The target is a phage tail assembly protein from Archaeoglobus sp.

Target sequence: MEKKVTINGREFTAREPAGYEVDRFIVEFLDDNMQPIREKIPEANVALIKMVFGLSEEEIKQLPNSVYRKLTEEAGNFIVGMNEDEQKK

Starting nanobody, numbered sequentially along the chain: QVKLEESGGGLVQAGGSLRLSCAASGRTDKINAMGWFRQTPGKERELVAAILTFSSYTHYADSVKGRFTISRDNAKSTVYLQMNSLKPEDTAVYYCAASPFWTEWAYWGPGTQVTVSS

Predicted starting complex, target first:
């Protein structure tokens, strides 16, 4: 499953992660209460963008703050299963 | 905005069972975890069980492992807590809670009383 997202005029493609990738993300970045481990939030955001949008870690670390924040949000929404593309409205 | 409403609480004898339900309404498509907390007077709320909405992962407090089961209805935005082998120590107000993506438990129900008599 793929979905295209446009952020500030640049197109990114979201793909459904492999189940193994999702499991590794859960194990590494969530605590026993299913909440983000605060100290690891930057690494979690990078992992999330890599897993959903396929960008390299090097590119992600150079993204402007506005793009980085929107990609993180869109990646999270993609994983939890939004029904409609918010970008098209 | 997400609204949570619990049901299924009540009085039950020790060794008995209850099933709690939590119906979620509103923007439920952005909820990544749901769970049950409980609180007795004079103590802080404690997590009883949690479930991720996008995977099969669950978590249980040590005190309820093997006795309680959290589950989610695929067709409804409803989460259940099946409570078996109930003990007087399980007496508490049980709260349903929900977590939006990468935030703390932000949404809470009003709570339902569970009383386990000996």
């Amino acid at each position: 499953m793929e979905k295209k997202v446009t952020i500030n005029g640049r197109e990114f493609t979201a793909r459904e992660p492999a189940g193994y990738e999702v499991d590794r993300f859960i194990v590494e970045f969530l605590d026993d209460n299913m909440q983000p481990i605060r100290e690891k939030i930057p690494e979690a955001n990078v992992a999330l963008i890599k897993m959903v949008f396929g960008l390299s870690e090097e590119e992600i670390k150079q993204l402007p703050n506005s793009v980085y924040r929107k990609l993180t949000e869109e990646a999270g929404n993609f994983i939890v299963g939004m029904n409609e593309d918010e970008q098209k409205k | 905005q997400v609204k949570l409403e619990e049901s299924g609480g009540g009085l039950v004898q020790a060794g008995g069972s209850l099933r709690l339900s939590c119906a979620a309404s509103g923007r439920t498509d952005k909820i990544n975890a749901m769970g049950w907390f409980r609180q007795t007077p004079g103590k802080e709320r404690e997590l009883v069980a949690a479930i991720l909405t996008f995977s099969s992962y669950t978590h249980y407090a040590d005190s309820v492992k093997g006795r309680f089961t959290i589950s989610r209805d695929n067709a409804k935005s409803t989460v259940y807590l099946q409570m078996n082998s109930l003990k007087p120590e399980d007496t508490a107000v049980y709260y349903c809670a929900a977590s939006p993506f990468w935030t703390e438990w932000a949404y809470w129900g009003p709570g339902t009383q569970v009383t386990v008599s000996s």

The structures and binding outcomes that follow are computed predictions, not measurements.

## Mutant 1: Asn32 to Ala

The Asn32 to Ala mutant is predicted to gain affinity for the target. Both side chains at this CDR1 position only graze target Val80, and the contacts change elsewhere. Binder Phe101 now also rests against target Phe25 and Val80, while binder Tyr57 and Trp102 lose contact with target Asp23 and Leu48, respectively. The smaller side chain may let Phe101 settle further into a hydrophobic patch. This mutant becomes the parent sequence.

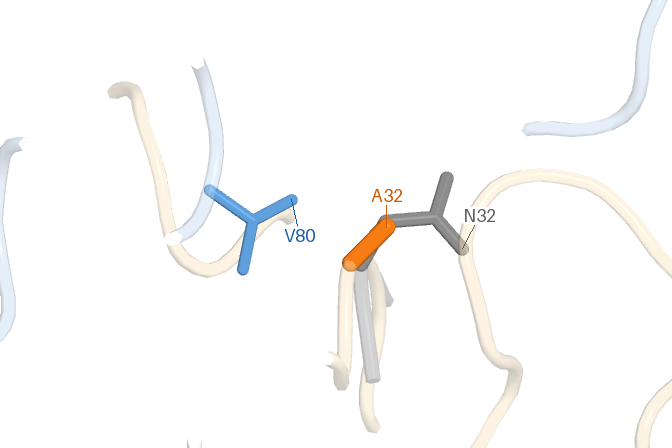
Asn32 to Ala beside target Val80, with the old side chain in gray, the new one in orange and target residues in blue. Only one of the repeated predictions is pictured each time, with dashes for its possible hydrogen bonds; the text counts only contacts that most of the models share.

## Mutant 2: Asp29 to Asn, Phe54 to Ile

The modeled complex suggests that Asp29 to Asn with Phe54 to Ile loosens binding relative to the parent sequence. In CDR2, Phe54 lies against target Val22, Ile26, Ile79 and Val80, a nonpolar helical surface. Isoleucine keeps the others but misses Val22. In CDR1, Asn29 stays as peripheral as the aspartate. Losing the broad ring is a plausible cause, although the mutations are not tested apart. Neither is kept.

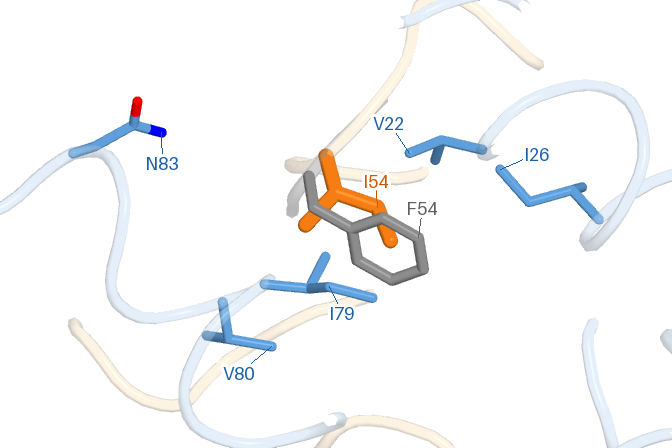
Phe54 to Ile among target Val22, Ile26, Ile79, Val80 and Asn83.

## Mutant 3: Asp29 to Thr

With Asp29 to Thr, the binder is expected to bind about as tightly as before. Aspartate skims target Val80, Gly81 and Glu84, and threonine skims only Val80, so there is little to lose. A new hydrogen bond from binder Trp102 to target Asn45 brings no evident benefit. The parent sequence stands.

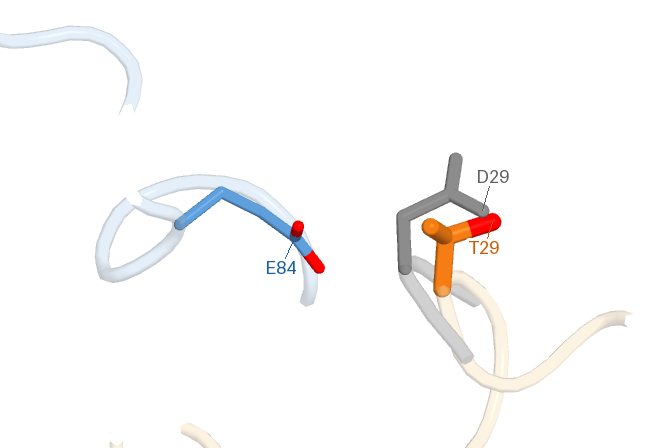
Asp29 to Thr near target Glu84.

## Mutant 4: Lys30 to Asn, Ile31 to Asp

Next to the parent sequence, the mutant with Lys30 to Asn and Ile31 to Asp is predicted to bind worse. The long lysine in CDR1 leans on target Asn77, which asparagine hardly reaches. Position 31 only brushes target Val80, whether it holds isoleucine or aspartate. Either the lost lysine contact or a negative charge near a nonpolar surface could be responsible. Both mutations are dropped.

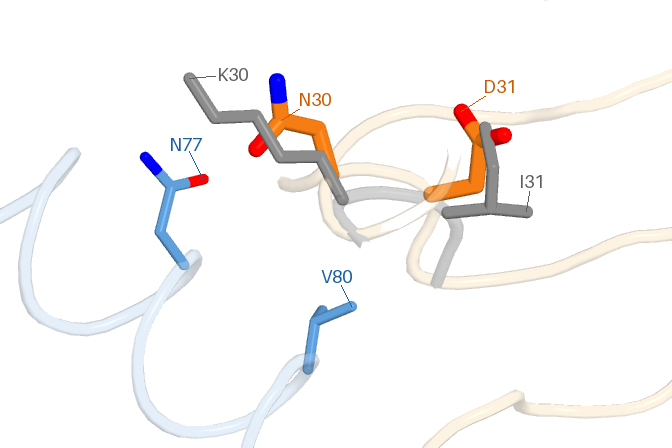
Lys30 to Asn and Ile31 to Asp, with target Asn77 and Val80.

## Mutant 5: Phe101 to Ser

Predicted binding strength for the Phe101 to Ser mutant is lower than for the parent sequence. This CDR3 ring nestles among target Phe25, Leu48, Gly76 and Val80. Serine trades all of that for a hydrogen bond to target Asn77, and binder Trp102 also comes away from target Pro36. A small polar group apparently cannot repay the loss of buried hydrophobic surface, so Phe101 stays.

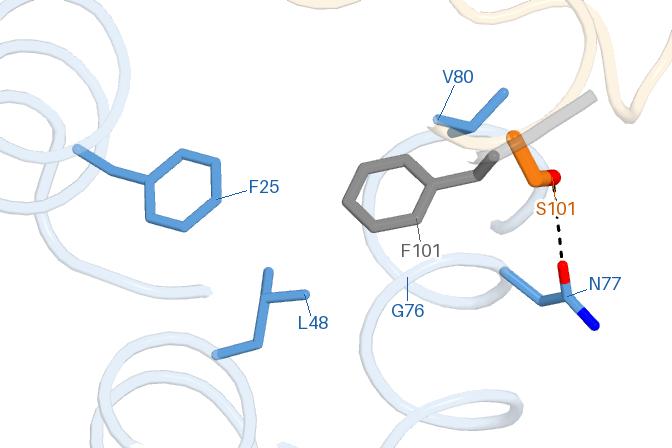
Phe101 to Ser among target Phe25, Leu48, Gly76, Asn77 and Val80.

## Mutant 6: Lys30 to Gln, Ala50 to Leu

The mutant with Lys30 to Gln and Ala50 to Leu is predicted to lose affinity. Glutamine, like asparagine earlier, makes only glancing contact with target Asn77. In CDR2, Ala50 touches target Met34, whereas the bulkier leucine meets Asn33 instead. Both mutants lacking Lys30 fare worse, which suggests that the lysine is useful, but each carries another mutation that could be the cause. The parent sequence is unchanged.

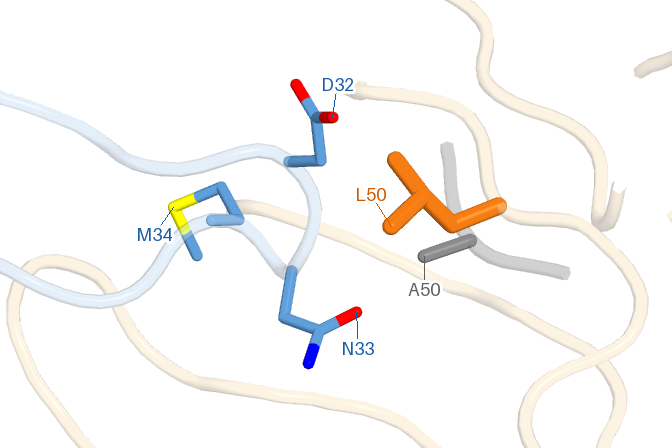
Ala50 to Leu beside target Asp32, Asn33 and Met34.

## Mutant 7: Trp102 to Met

The modeled complex suggests that Trp102 to Met tightens binding. The CDR3 tryptophan contacts target Phe25, Leu30 and Pro36 and hydrogen bonds to the backbone of Met34. Methionine retains only Phe25 and Pro36, but its neighbors benefit: binder Phe101 reaches target Ile79, and the backbone of binder Trp105 hydrogen bonds to target Gln35. A slimmer, flexible hydrophobic side chain may allow the whole loop to seat better. Met102 enters the parent sequence.

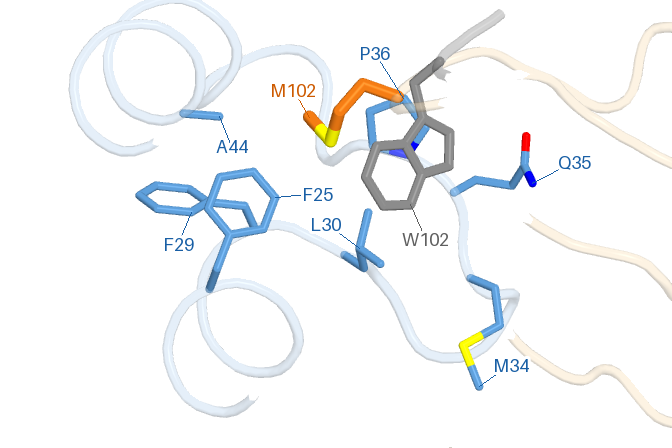
Trp102 to Met, with target residues including Phe25, Leu30, Met34 and Pro36.

## Mutant 8: Ser99 to Arg

With Ser99 to Arg, the binder is expected to hold the target about equally tightly. Serine in CDR3 now scarcely meets target Gln35, while arginine extends to target Pro36 and hydrogen bonds to the backbone of Met34. Binder Trp105 exchanges its backbone hydrogen bond to Gln35 for a side-chain one. The cost of ordering a long, charged side chain may offset the added contacts. The parent sequence keeps serine.

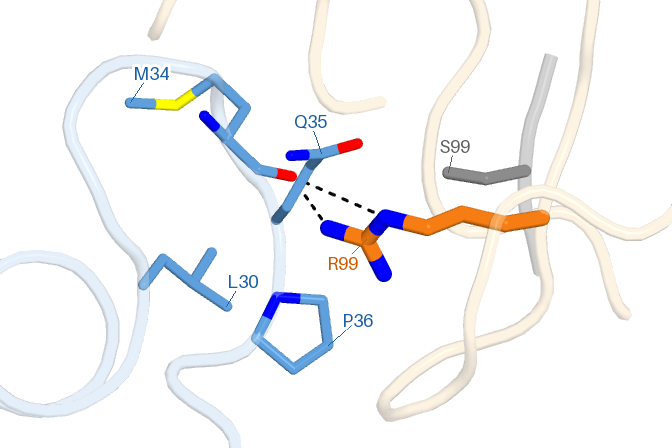
Ser99 to Arg beside target Leu30, Met34, Gln35 and Pro36.

## Mutant 9: Asp29 to Tyr

Next to the parent sequence, the Asp29 to Tyr mutant is predicted to bind about equally well. Despite its size, tyrosine merely grazes target Val80 and Glu84, as aspartate does. Binder His59 gains a hydrogen bond to target Asn33, to no clear effect. As with threonine, position 29 seems tolerant, probably because it lies at the rim of the interface. The mutation is not kept.

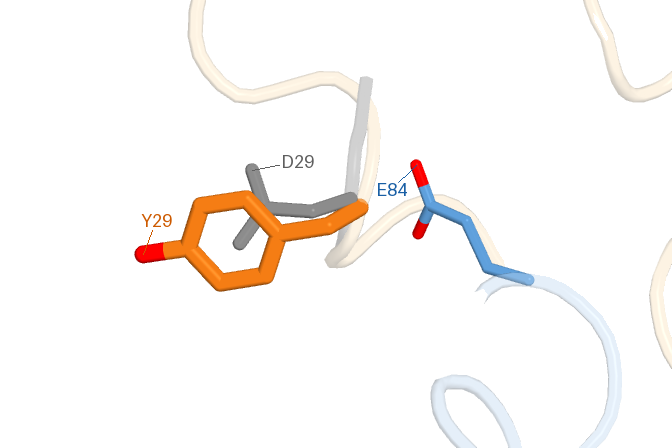
Asp29 to Tyr near target Glu84.

## Mutant 10: Ala32 to Trp, Phe54 to Tyr

Computed binding strength for the mutant with Ala32 to Trp and Phe54 to Tyr falls below that of the parent sequence. Unlike alanine, Trp32 presses against target Ile79 and Val80. Tyr54 keeps target Val22 and Ile79 but leaves Ile26 and Val80 for Met82 and Asn83. Binder Lys30 also loses target Asn77. The tryptophan may crowd the ring at 54, or the added hydroxyl may suit the nonpolar site poorly. Neither mutation goes forward.

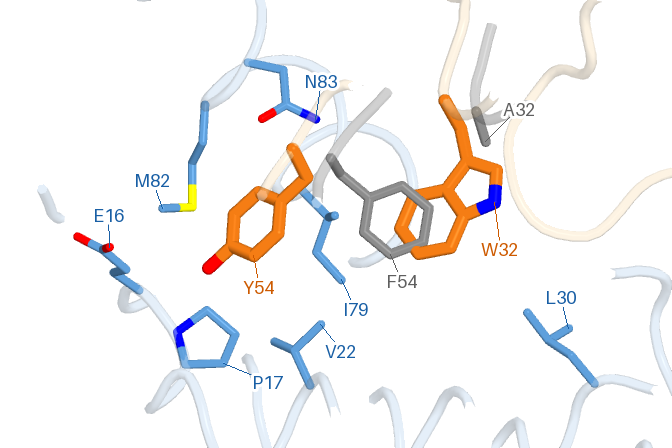
Ala32 to Trp and Phe54 to Tyr, with target residues including Val22, Ile79, Met82 and Asn83.

## Mutant 11: Ser99 to Arg, Trp105 to Tyr

The mutant with Ser99 to Arg and Trp105 to Tyr is predicted to gain affinity. Arg99 again engages target Pro36 and the backbone of Met34. Tyr105, also in CDR3, lies against target Gln35 without the backbone hydrogen bond that tryptophan makes. Farther away, binder Thr28 and His59 hydrogen bond to target Glu84 and Asn33, respectively. Binder Lys30 leaves target Asn77 for a salt bridge with Glu73, and binder Phe54 loses target Val80.

Since Arg99 alone makes no clear difference, the gain presumably comes from Tyr105 or from the pairing, perhaps because the smaller ring leaves room for the arginine. Both mutations join the parent sequence.

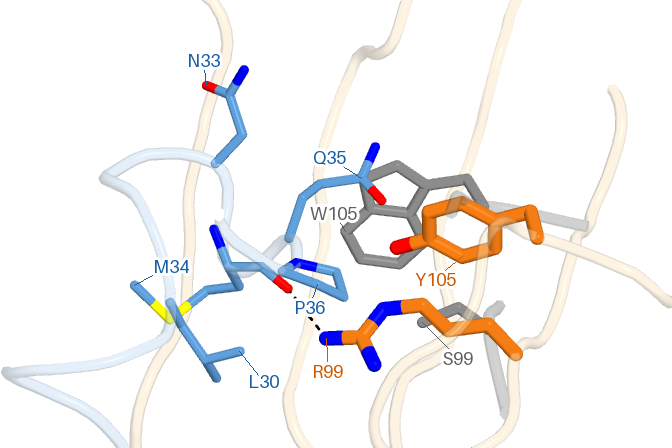
Ser99 to Arg and Trp105 to Tyr along target Leu30, Asn33, Met34, Gln35 and Pro36.

## Mutant 12: Asp29 to Glu, Ser55 to Ala

The modeled complex suggests that Asp29 to Glu with Ser55 to Ala strengthens binding. Longer by a methylene group, glutamate settles against target Asn77, which aspartate only skirts. In CDR2, Ala55 remains as marginal to target Ile26 as serine. Binder Phe54 recovers target Val80, and binder Tyr57 gains a hydrogen bond to target Asp23. These shifts may explain the gain, but neither mutation can be credited alone. Both are carried forward.

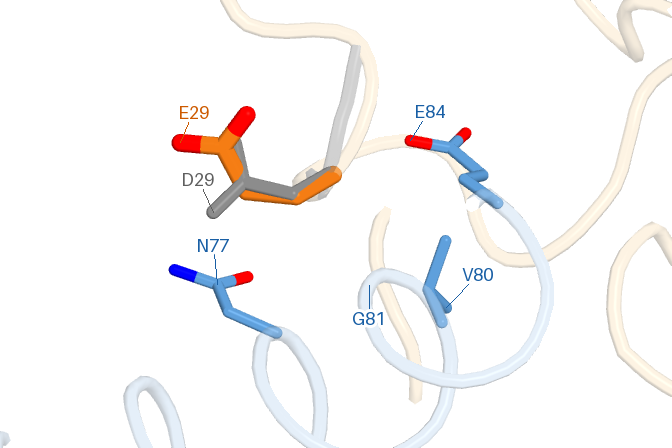
Asp29 to Glu beside target Asn77, Val80, Gly81 and Glu84.

## Mutant 13: Leu52 to Trp, Tyr57 to Phe

With Leu52 to Trp and Tyr57 to Phe, both in CDR2, the binder is expected to bind far less tightly. Tryptophan meets the same target residues as leucine: Ile26, Leu30 and Met34. Phenylalanine lacks the hydroxyl that bonds to target Asp23, and it also loses Met34. Binder Leu47, His59 and Arg99 give up their packing with target Asn33, Asp32 and Pro36, respectively. Extra bulk may be displacing this target loop, and the missing hydrogen bond may add to the cost. The parent sequence is retained.

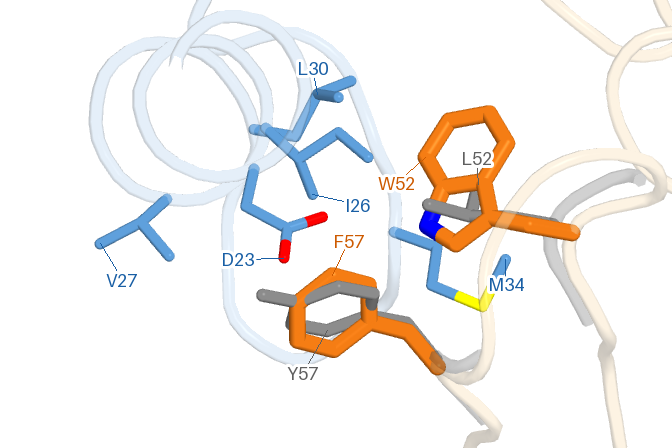
Leu52 to Trp and Tyr57 to Phe, with target Asp23, Ile26, Val27, Leu30 and Met34.

## Mutant 14: Leu52 to Val

Next to the parent sequence, the Leu52 to Val mutant is predicted to bind about as well. Valine keeps target Met34 but falls short of Ile26 and Leu30, while binder Phe54 picks up target Asn83. The full reach of leucine therefore seems dispensable. With no gain, Leu52 remains.

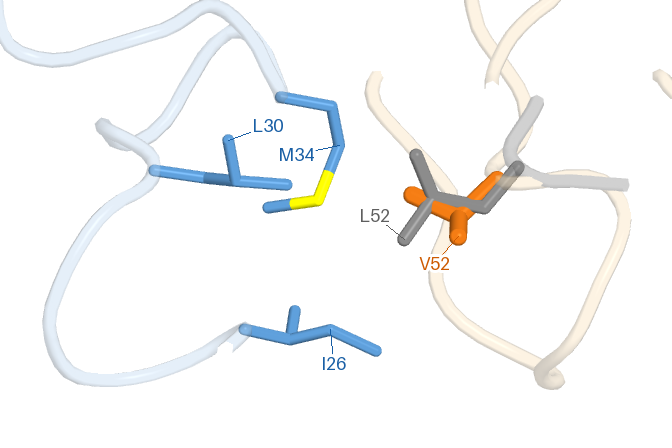
Leu52 to Val facing target Ile26, Leu30 and Met34.

## Mutant 15: Glu29 to Ser, Glu104 to Ala

Predicted binding strength for the mutant with Glu29 to Ser and Glu104 to Ala is lower than for the parent sequence. Serine has only a faint contact with target Asn77. In CDR3, Glu104 forms a salt bridge with target Arg38, whereas alanine has no lasting contact. The earlier tolerance of position 29 points toward the broken salt bridge, though either loss may contribute. Both glutamates are kept.

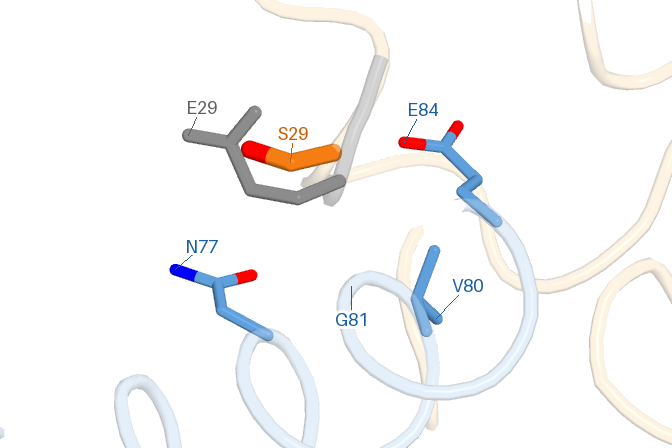
Glu29 to Ser beside target Asn77, Val80, Gly81 and Glu84.

## Mutant 16: Thr103 to Pro

The Thr103 to Pro mutant is predicted to lose a great deal of affinity. Threonine only brushes target Pro36, and proline just adds a light touch on Ile41. Its CDR3 neighbors, however, shift: Phe101 loses target Val80, and Met102 leaves target Phe25 and meets Ile41. Proline restricts the backbone and removes an amide hydrogen, so it probably distorts the loop that presents these hydrophobic side chains. Thr103 stays.

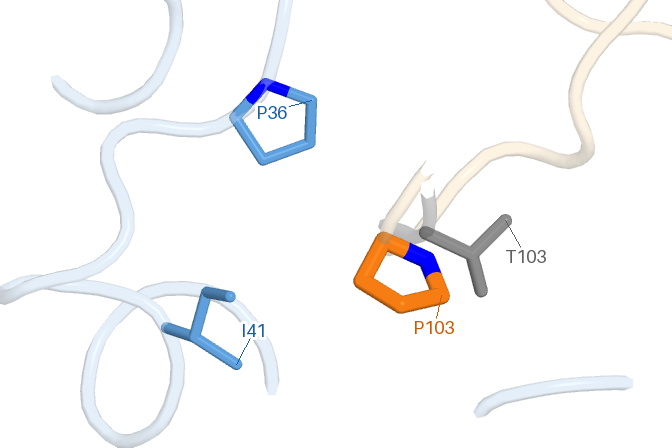
Thr103 to Pro near target Pro36 and Ile41.

## Mutant 17: Ala50 to Asn, Leu52 to Ile

The modeled complex suggests that Ala50 to Asn with Leu52 to Ile leaves binding essentially unchanged. Asn50 hydrogen bonds to the backbone of target Asn33, which alanine hardly contacts, but Leu47 in the binder framework loses its hold on that residue. Ile52, like valine, retains only target Met34. Small gains and losses may cancel, and the parent sequence stands.

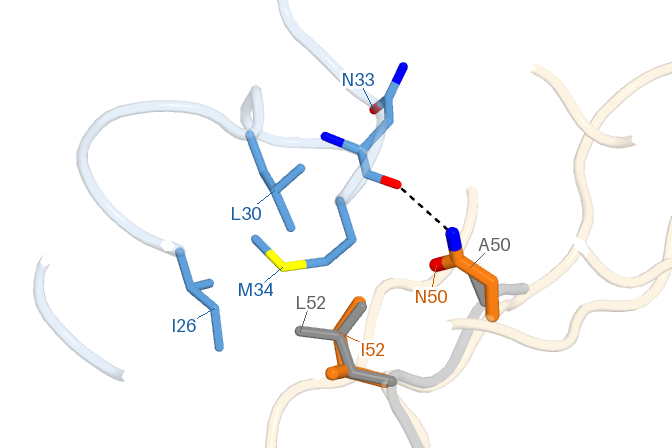
Ala50 to Asn and Leu52 to Ile, with target Ile26, Leu30, Asn33 and Met34.

## Mutant 18: Arg99 to Leu

With Arg99 to Leu, the binder is expected to bind less tightly. Leucine rests against target Met34 and Gln35, but it misses Pro36 and its side chain cannot hydrogen bond to the Met34 backbone. Among other shifts, binder Glu29 loses target Asn77 and binder Tyr57 loses its hydrogen bond to target Asp23. Although arginine brings no advantage over serine in mutant 8, it appears to suit the present interface better than a branched nonpolar side chain does. Arg99 is retained.

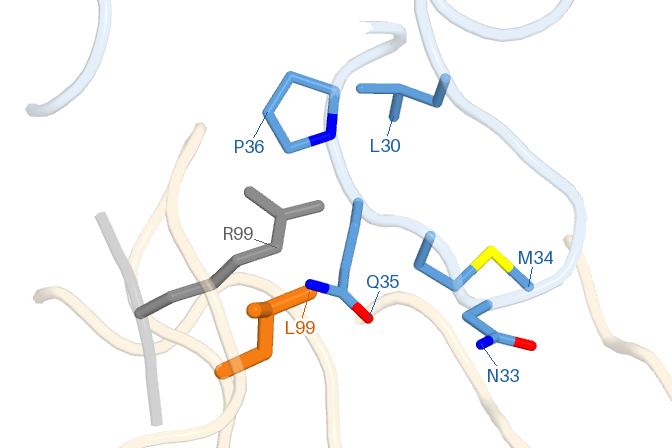
Arg99 to Leu along target Leu30, Asn33, Met34, Gln35 and Pro36.

## What the predictions favor

The best design is mutant 12, which carries Asp29 to Glu, Asn32 to Ala, Ser55 to Ala, Ser99 to Arg, Trp102 to Met and Trp105 to Tyr. It is predicted to bind far better than the starting nanobody, with a confidently modeled interface.

Final sequence: QVKLEESGGGLVQAGGSLRLSCAASGRTEKIAAMGWFRQTPGKERELVAAILTFASYTHYADSVKGRFTISRDNAKSTVYLQMNSLKPEDTAVYYCAARPFMTEYAYWGPGTQVTVSS

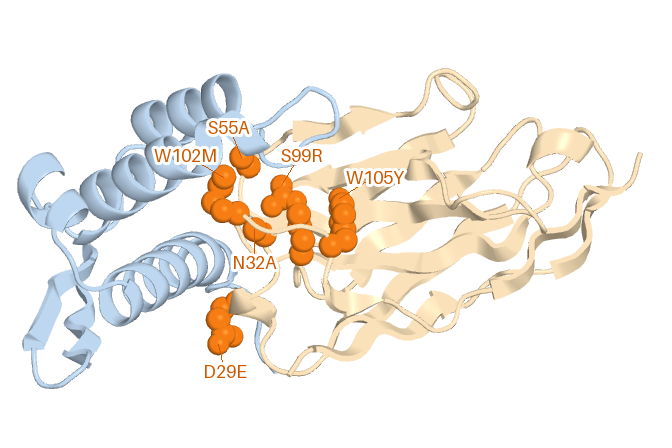
The whole final complex, with the target in pale blue, the binder in pale orange and the side chains that differ from the start as orange spheres.

The predictions favor a hydrophobic center against the target's helices. Binder Phe101 covers target Phe25, Leu48, Gly76, Ile79 and Val80, with flexible Met102 preferred to tryptophan beside it. Binder Phe54 covers target Val22, Ile26, Ile79 and Val80, although its replacements are tested only alongside other mutations. Small alanine is favored at binder position 32, and an aliphatic side chain of modest size suffices at 52.

Around this center, the modeled interface uses polar partners. Binder Arg99 reaches the backbone of target Met34, Tyr105 lies against target Gln35, and His59 bonds to target Asp32 and Asn33. Salt bridges join binder Lys30 to target Glu73 and binder Glu104 to target Arg38, while binder Tyr57 and Thr28 hydrogen bond to target Asp23 and Glu84. Most of these are not tested individually.

The predictions disfavor serine at binder position 101, leucine at 99 and especially proline at 103. They also weigh against tryptophan at 32 or 52 and against giving up Lys30, Tyr57 or Glu104, with the caution that this evidence comes from double mutants.